Designing a nanobody against a ChsH2 zinc ribbon protein

Our target is a ChsH2 rubredoxin-like zinc ribbon domain-containing protein from Nitrososphaerota, or possibly one domain of it: MNFESELAQGKFFIPECTVCEKIVWPPAEFCNNCMGTVSLKKGDFMGKILEYSVHNEAYFCIVEIENTFRIMAKISEKPHIGQDVKISKCGINNGNYFFQVN

Our starting nanobody, numbered sequentially along the chain: QVQLQESGGGLVQAGGSLRLSCAASGNLSSFLYVGWYRQAPGKEREFVAGILGSRIKYADSVKGRFTISRDNAKNTVYLQMNSLKPEDTAVYYCAAQRRGEPRAYWGQGTQVTVSS

Folding the sequences together gives this model.
């Protein structure tokens, strides 16, 4: 199962080492801690907004996922620092990952 | 775009040695990570040995018996396997990954069979 092929279908799975159980981010097929293989973990992952900005009337935020790694995501309503969010939409556009949270 | 091809597998008696080779069709020096994995019948693929930059790691089950090396000039990764045991019987796969790329390259595998 390939992280990018799932993301392109709108499915967000977190890469996790099958041996040491560390989250592997940025995505890779091999753990940079123990070189074990990586599997995709499905779950109801929690995100927290660390910061946000406005660009062209859209809100963009830095979201910390599972207290482990950070992504950039869009949000439709004005966010608050510390706000809890979940991934509502994701994919790949022109080779770039995109995320939307609510 | 890059192909990996394993060779050097075969049948060997317990206590014997084999050297696996993994030939890359492209420039091996471009790969930050190279490694060997194995899969026995009915089991999941497991890590054997790997080189990540300057770091080398081995699975506990093969430490002291197996040695991974890479020769960038020959575009080849090696796995020297000594003191082979029947539990080392598996299909061995070569793998490689470039810095910043989430997708890895895998070989087709080579069978190693260790008889008692």

Every structure and every effect on binding here is computed, not measured.

We begin with K57→W in the nanobody's CDR2, which scores below the starting design. A flexible, positive side chain gives way to a large aromatic one. Neither sequence can be placed on the target with confidence, so we have no contacts to explain the drop, and the start remains our incumbent, the best design so far.

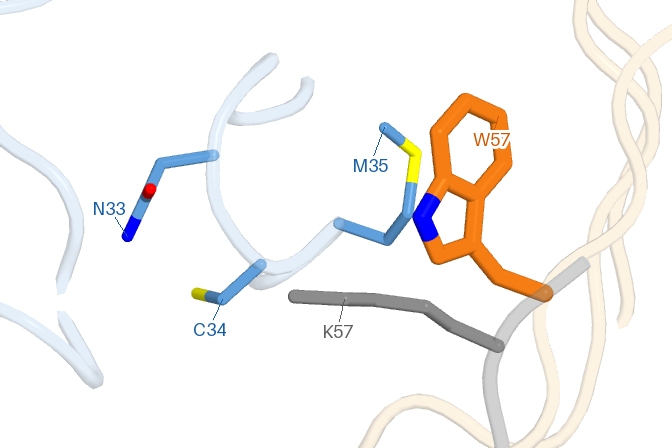
K57→W near target N33, C34 and M35, with the old side chain in gray, the new one in orange and target residues in blue. Only one of the repeated predictions is pictured each time, with dashes for its possible hydrogen bonds; some don't hold up in repeat predictions, and the text doesn't count them.

Next comes K57→D + A104→H, and it underperforms in silico. The charge at 57 is reversed, and a small CDR3 side chain becomes a ring. The pose is still uncertain, and either mutation could be responsible.

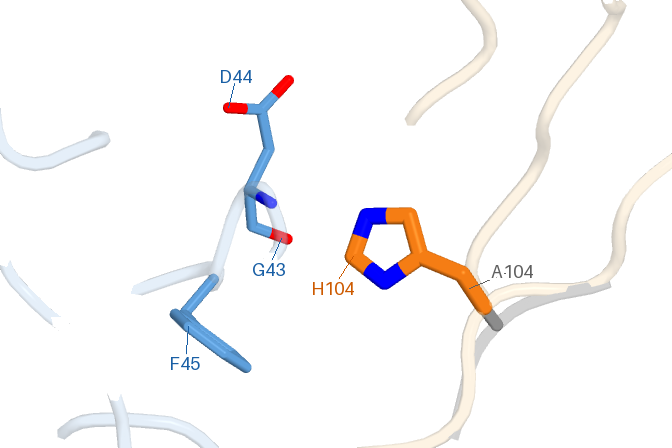
A104→H with target G43, D44 and F45, the old binder laid onto the new pose.

R55→Q + R103→H scores level with the incumbent. It replaces arginines in CDR2 and CDR3 with polar, largely neutral residues. With no reliable interface on either side of the comparison, the tie says little about what those arginines can do, and we keep them.

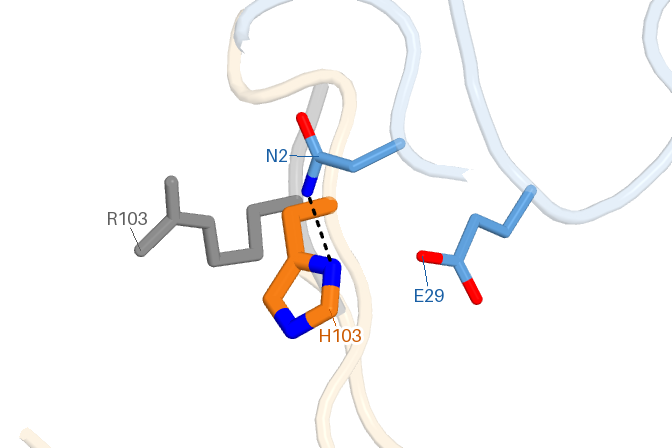
R103→H beside target N2 and E29.

The variant R103→H + A104→I is predicted to diminish binding, again without a dependable pose. Since H103 has just appeared in a neutral variant, suspicion falls on the bulky, branched isoleucine, although it is not tested alone.

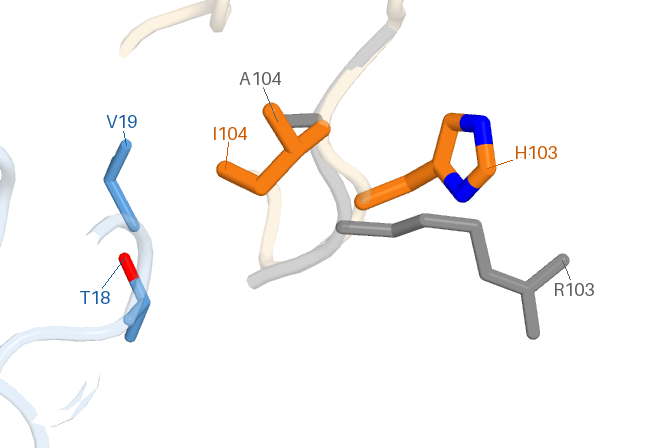
R103→H + A104→I with target T18 and V19, the old binder laid onto the new pose.

With asparagine at two CDR3 positions, Q97→N + A104→N, the design scores below the incumbent. The amide at 97 loses some reach, while 104 becomes larger and polar. The docking remains unresolved, and we cannot separate the two effects.

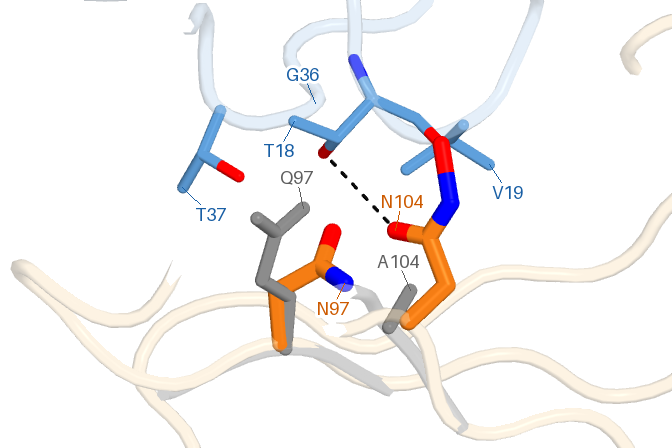
Q97→N + A104→N with target T18, V19, G36 and T37, the old binder laid onto the new pose.

A104→S, on its own, underperforms in silico. Serine adds only a hydroxyl, yet it joins histidine, isoleucine and asparagine among the losing variants. We have no trustworthy contacts to consult, but we might infer that position 104 dislikes anything larger than alanine.

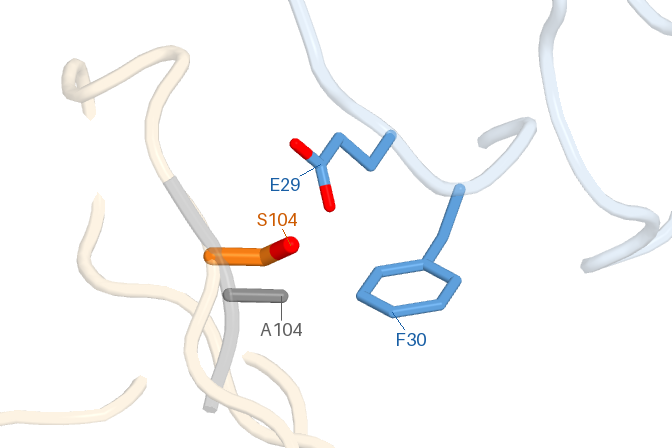
A104→S beside target E29 and F30.

Now take G50→S + P102→A, which is predicted to diminish binding. It adds a side chain in CDR2 and removes a proline that restrains the CDR3 backbone. Either could alter a loop's shape, but the model offers no firm pose in which to check.

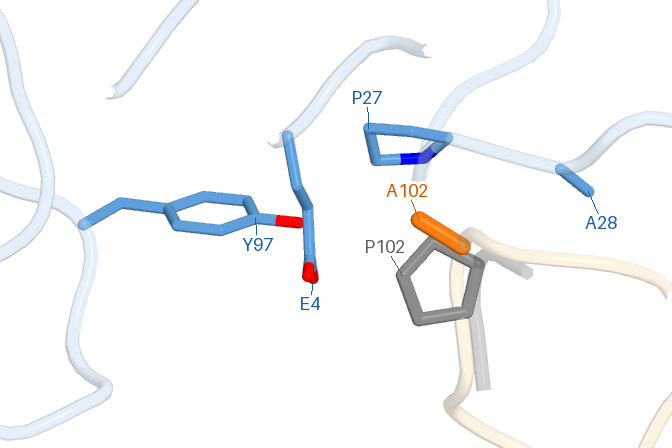
P102→A near target E4, P27, A28 and Y97.

G50→F scores below the incumbent. Here the cost belongs to position 50 alone, where a large ring replaces a residue with no side chain. Crowding is a possibility, though the placement is too uncertain to show it.

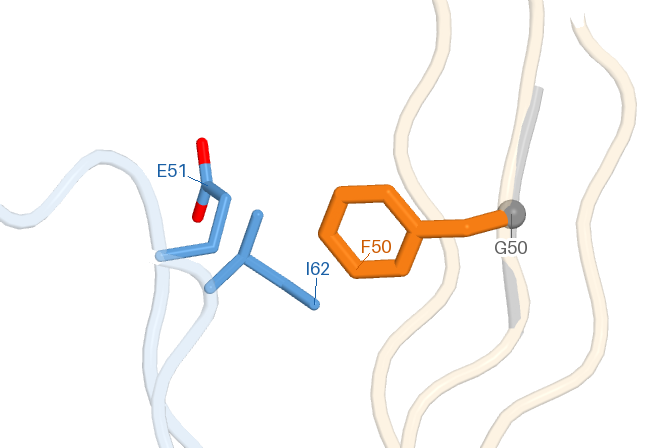
G50→F with target E51 and I62, the old binder laid onto the new pose.

Combining G50→S + K57→F gives a variant that underperforms in silico. Both positions have already featured in losses, and a small polar residue at one with an aromatic at the other still yields no convincing complex.

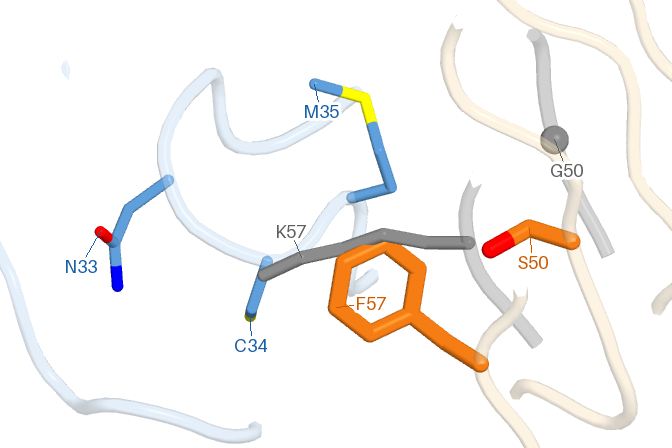
G50→S + K57→F near target N33, C34 and M35.

For I51→R, the predicted binding is essentially unchanged. Trading a hydrophobic CDR2 residue for a long, charged one is chemically drastic, but neither version docks with confidence, so the tie is weak evidence of tolerance.

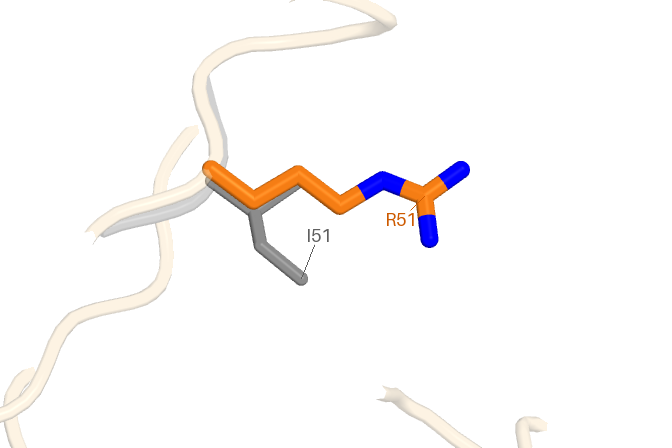
I51→R, with no target residue close enough to be drawn.

V34→I, in CDR1, scores about the same as the incumbent. This position usually faces the nanobody's core, and the mutation adds just one carbon. The pose stays undetermined, and we still hold the starting sequence.

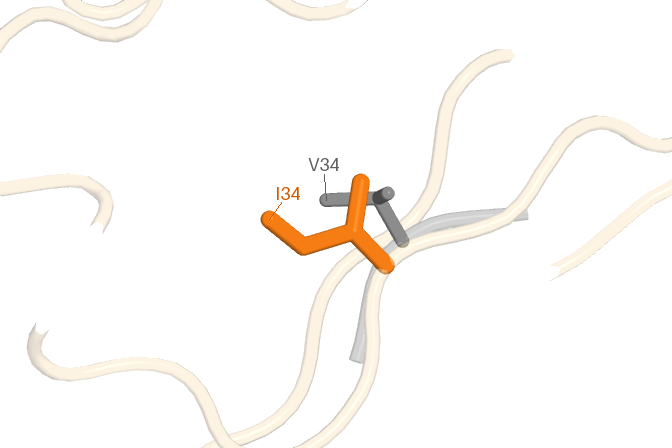
V34→I, with no target residue near enough to appear.

The pair Y33→F + L52→M outperforms the start in silico, and now we have a pose we can read. In CDR1, the nanobody's F33 rests against target F30 and M35. In CDR2, M52 lies against target N32 and M35. Removing the tyrosine hydroxyl plausibly suits this hydrophobic patch, and unbranched methionine may adapt to it more easily than leucine. We cannot divide the credit, so both mutations go forward in the new incumbent.

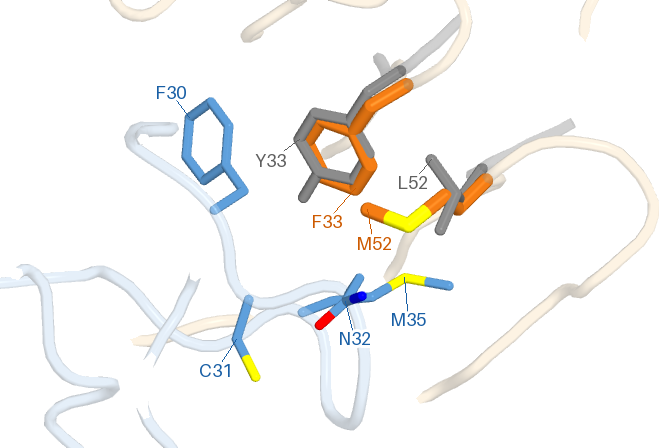
Y33→F + L52→M with target F30, C31, N32 and M35.

On that background, A96→V + A104→G is predicted to boost binding. The nanobody's A96 has no consistent contact with the target, and V96 only grazes target F30. At 104, alanine leans on target E29 and F30 and makes a backbone hydrogen bond to E29. Glycine keeps the bond and gives up the packing.

The gains appear at other nanobody positions: Q97 now presses against target E29, P102 forms a backbone-to-backbone hydrogen bond with that same residue, and framework W106 reaches target T37. Perhaps losing the methyl lets CDR3 settle closer, which would fit the earlier losses with larger residues at 104. Valine may contribute too, and we carry both forward.

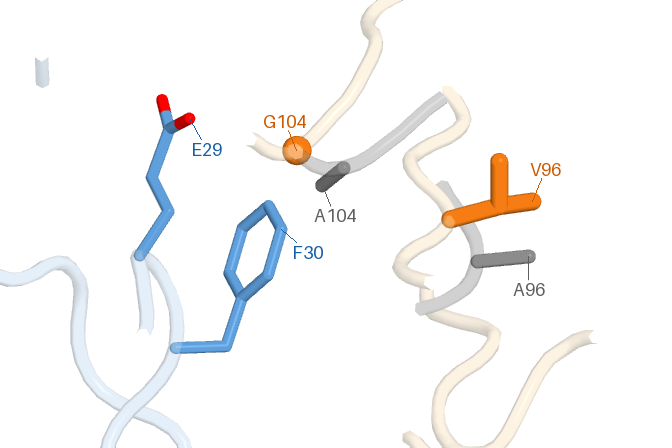
A96→V + A104→G beside target E29 and F30.

G50→Y scores below this incumbent. The glycine just brushes target M35, whereas the tyrosine finds no stable contact and the nanobody docks in a different pose. A reasonable inference is that M35 needs the room glycine leaves. That would agree with the losing serine and phenylalanine variants, so G50 stays.

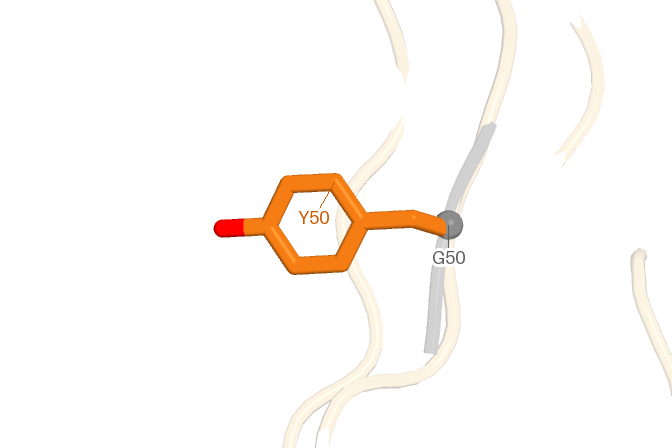
G50→Y, the old binder laid onto the new pose, with no target residue close enough to be drawn.

Next is Q97→E, which outperforms the incumbent in silico by a wide margin. The nanobody's glutamine lies along target A28, E29 and F30, hydrogen bonding to the backbone of E29 and F30. Glutamate has nearly the same shape, and it keeps that packing and the bond to the E29 backbone. But it loses the bond to F30 and brings a negative charge close to the target's own negative E29. Elsewhere, the backbone-to-backbone bond from nanobody P102 to E29 disappears, as does a hydrogen bond from W106 to E29.

These contacts do not explain the improvement. A carboxylate is a strong acceptor for a backbone NH, which may help, but that is conjecture. Still, this is a single mutation, so the gain is its own, and E97 joins the incumbent.

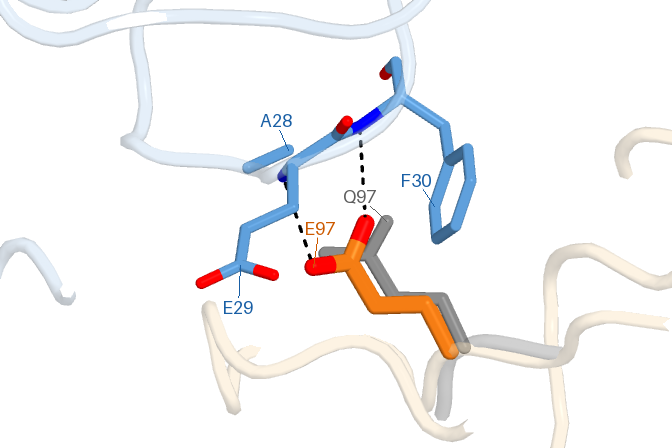
Q97→E alongside target A28, E29 and F30.

G50→V + P102→N scores far below the incumbent, and the model can no longer place the nanobody reliably. Before the change, G50 lightly touches target M35, while P102 sits against target E4 and P27 and hydrogen bonds through its backbone to target N2. Valine may crowd the methionine, and asparagine lacks proline's rigid, nonpolar ring. Either could undo the pose, and we keep neither.

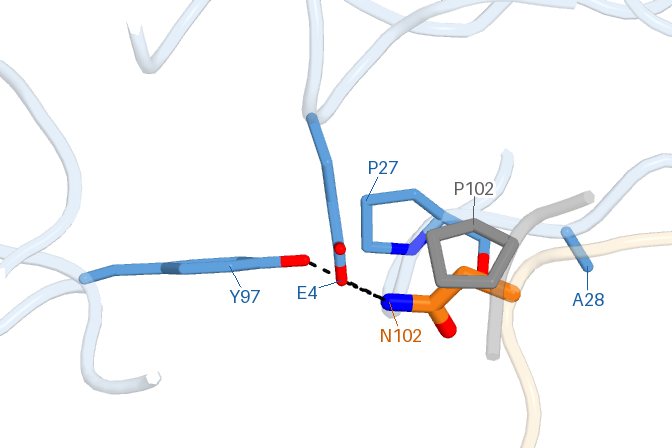
P102→N near target E4, P27, A28 and Y97.

The variant F33→L + R55→H is predicted to diminish binding sharply. Leucine still meets target F30 and M35, as phenylalanine does. The clearer change is at 55, where arginine hydrogen bonds to the backbone of target N32 and N33 and lies against M35, while the shorter histidine only skims M35.

The rest of the interface shifts too. Nanobody Y37 picks up target T37, M52 picks up M35, and P102 regains its backbone bond with E29. Meanwhile E97 loses its packing against target A28 and its bond to the E29 backbone, and no longer sits close to that residue's charge. The lost hydrogen bonds are a likely cost, though we cannot clear the leucine.

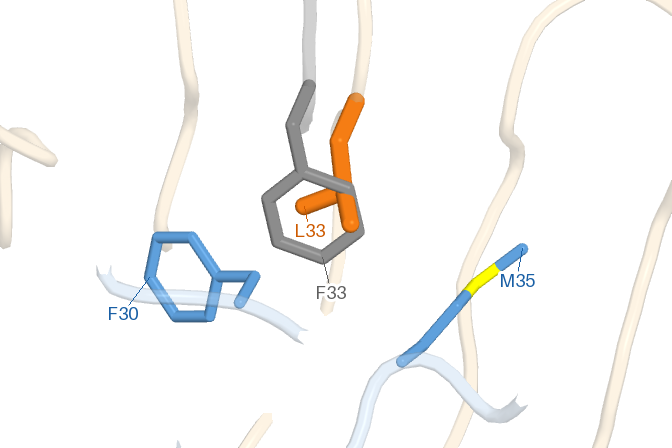
F33→L against target F30 and M35.

R55→G, alone, underperforms in silico. The hydrogen bonds to the backbone of target N32 and N33 vanish, and only a faint contact with M35 remains. Arginine seems to do two jobs, donating to backbone carbonyls with its tip and covering the methionine with its stalk. Neither glycine nor histidine reproduces that. The earlier tie involving glutamine came without a reliable pose, so it hardly tests this role. R55 stays.

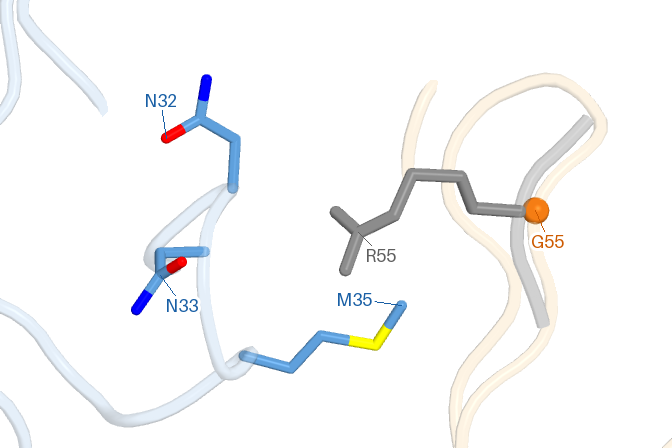
R55→G with target N32, N33 and M35.

F33→H + A95→P scores far below the incumbent. Histidine keeps the contact with target F30 but loses M35, while proline at 95 touches F30 just as alanine does. Nanobody Y37 gains target T37 and M52 gains M35, but W106 loses T37, and E97 is no longer near the charge of target E29. A polar ring may be a poor match for the hydrophobic patch, and proline, which has no backbone NH, may disturb the strand leading into CDR3. The two effects cannot be told apart here.

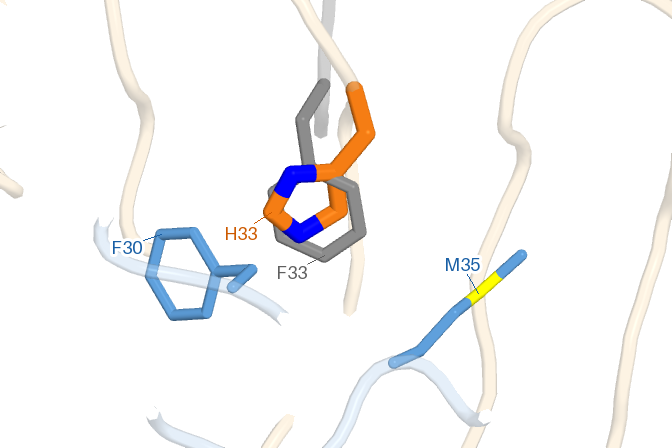
F33→H against target F30 and M35.

That leaves the Q97→E variant as our best design. It carries Y33→F + L52→M + A96→V + Q97→E + A104→G, scores far above the start and has a confidently predicted interface.

Its sequence is: QVQLQESGGGLVQAGGSLRLSCAASGNLSSFLFVGWYRQAPGKEREFVAGIMGSRIKYADSVKGRFTISRDNAKNTVYLQMNSLKPEDTAVYYCAVERRGEPRGYWGQGTQVTVSS

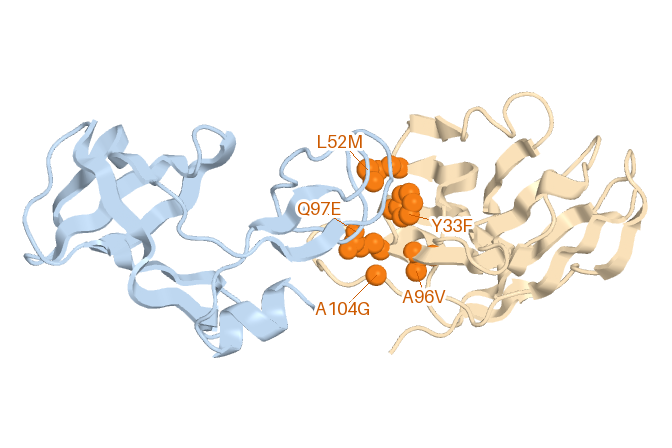
The whole final complex, with the target in pale blue, the binder in pale orange and the side chains that differ from the start as orange spheres.

So what does this target want? The predictions favor a nanobody that wraps the target loop from P27 to T37, with hydrophobic cover for F30 and M35. Nanobody F33 meets both, and phenylalanine is the preferred residue there, though its rivals appear only in double mutants. Around target F30 sit the nanobody's A95 and framework Y37 and W106, with W106 also reaching target T37. Target M35 is met by nanobody F47, R55 and K57, and its backbone hydrogen bonds to Y37. K57 also touches target C34, and the flexible M52 rests against target N32.

The predictions also favor polar groups that reach the target's backbone: a long arginine at 55 for target N32 and N33, and glutamate at 97 for target E29, despite the like charge. They favor glycine at 50 and, together with V96, glycine at 104, whose backbone bonds to E29. Proline at 102 holds the edge of the site at target N2, E4 and P27.

What they disfavor is a side chain at 50, anything larger than alanine at 104, a short residue at 55 and the replacements tried for K57. On the weaker evidence of paired mutations, they also argue against leucine or histidine at 33, proline at 95 and giving up the proline at 102.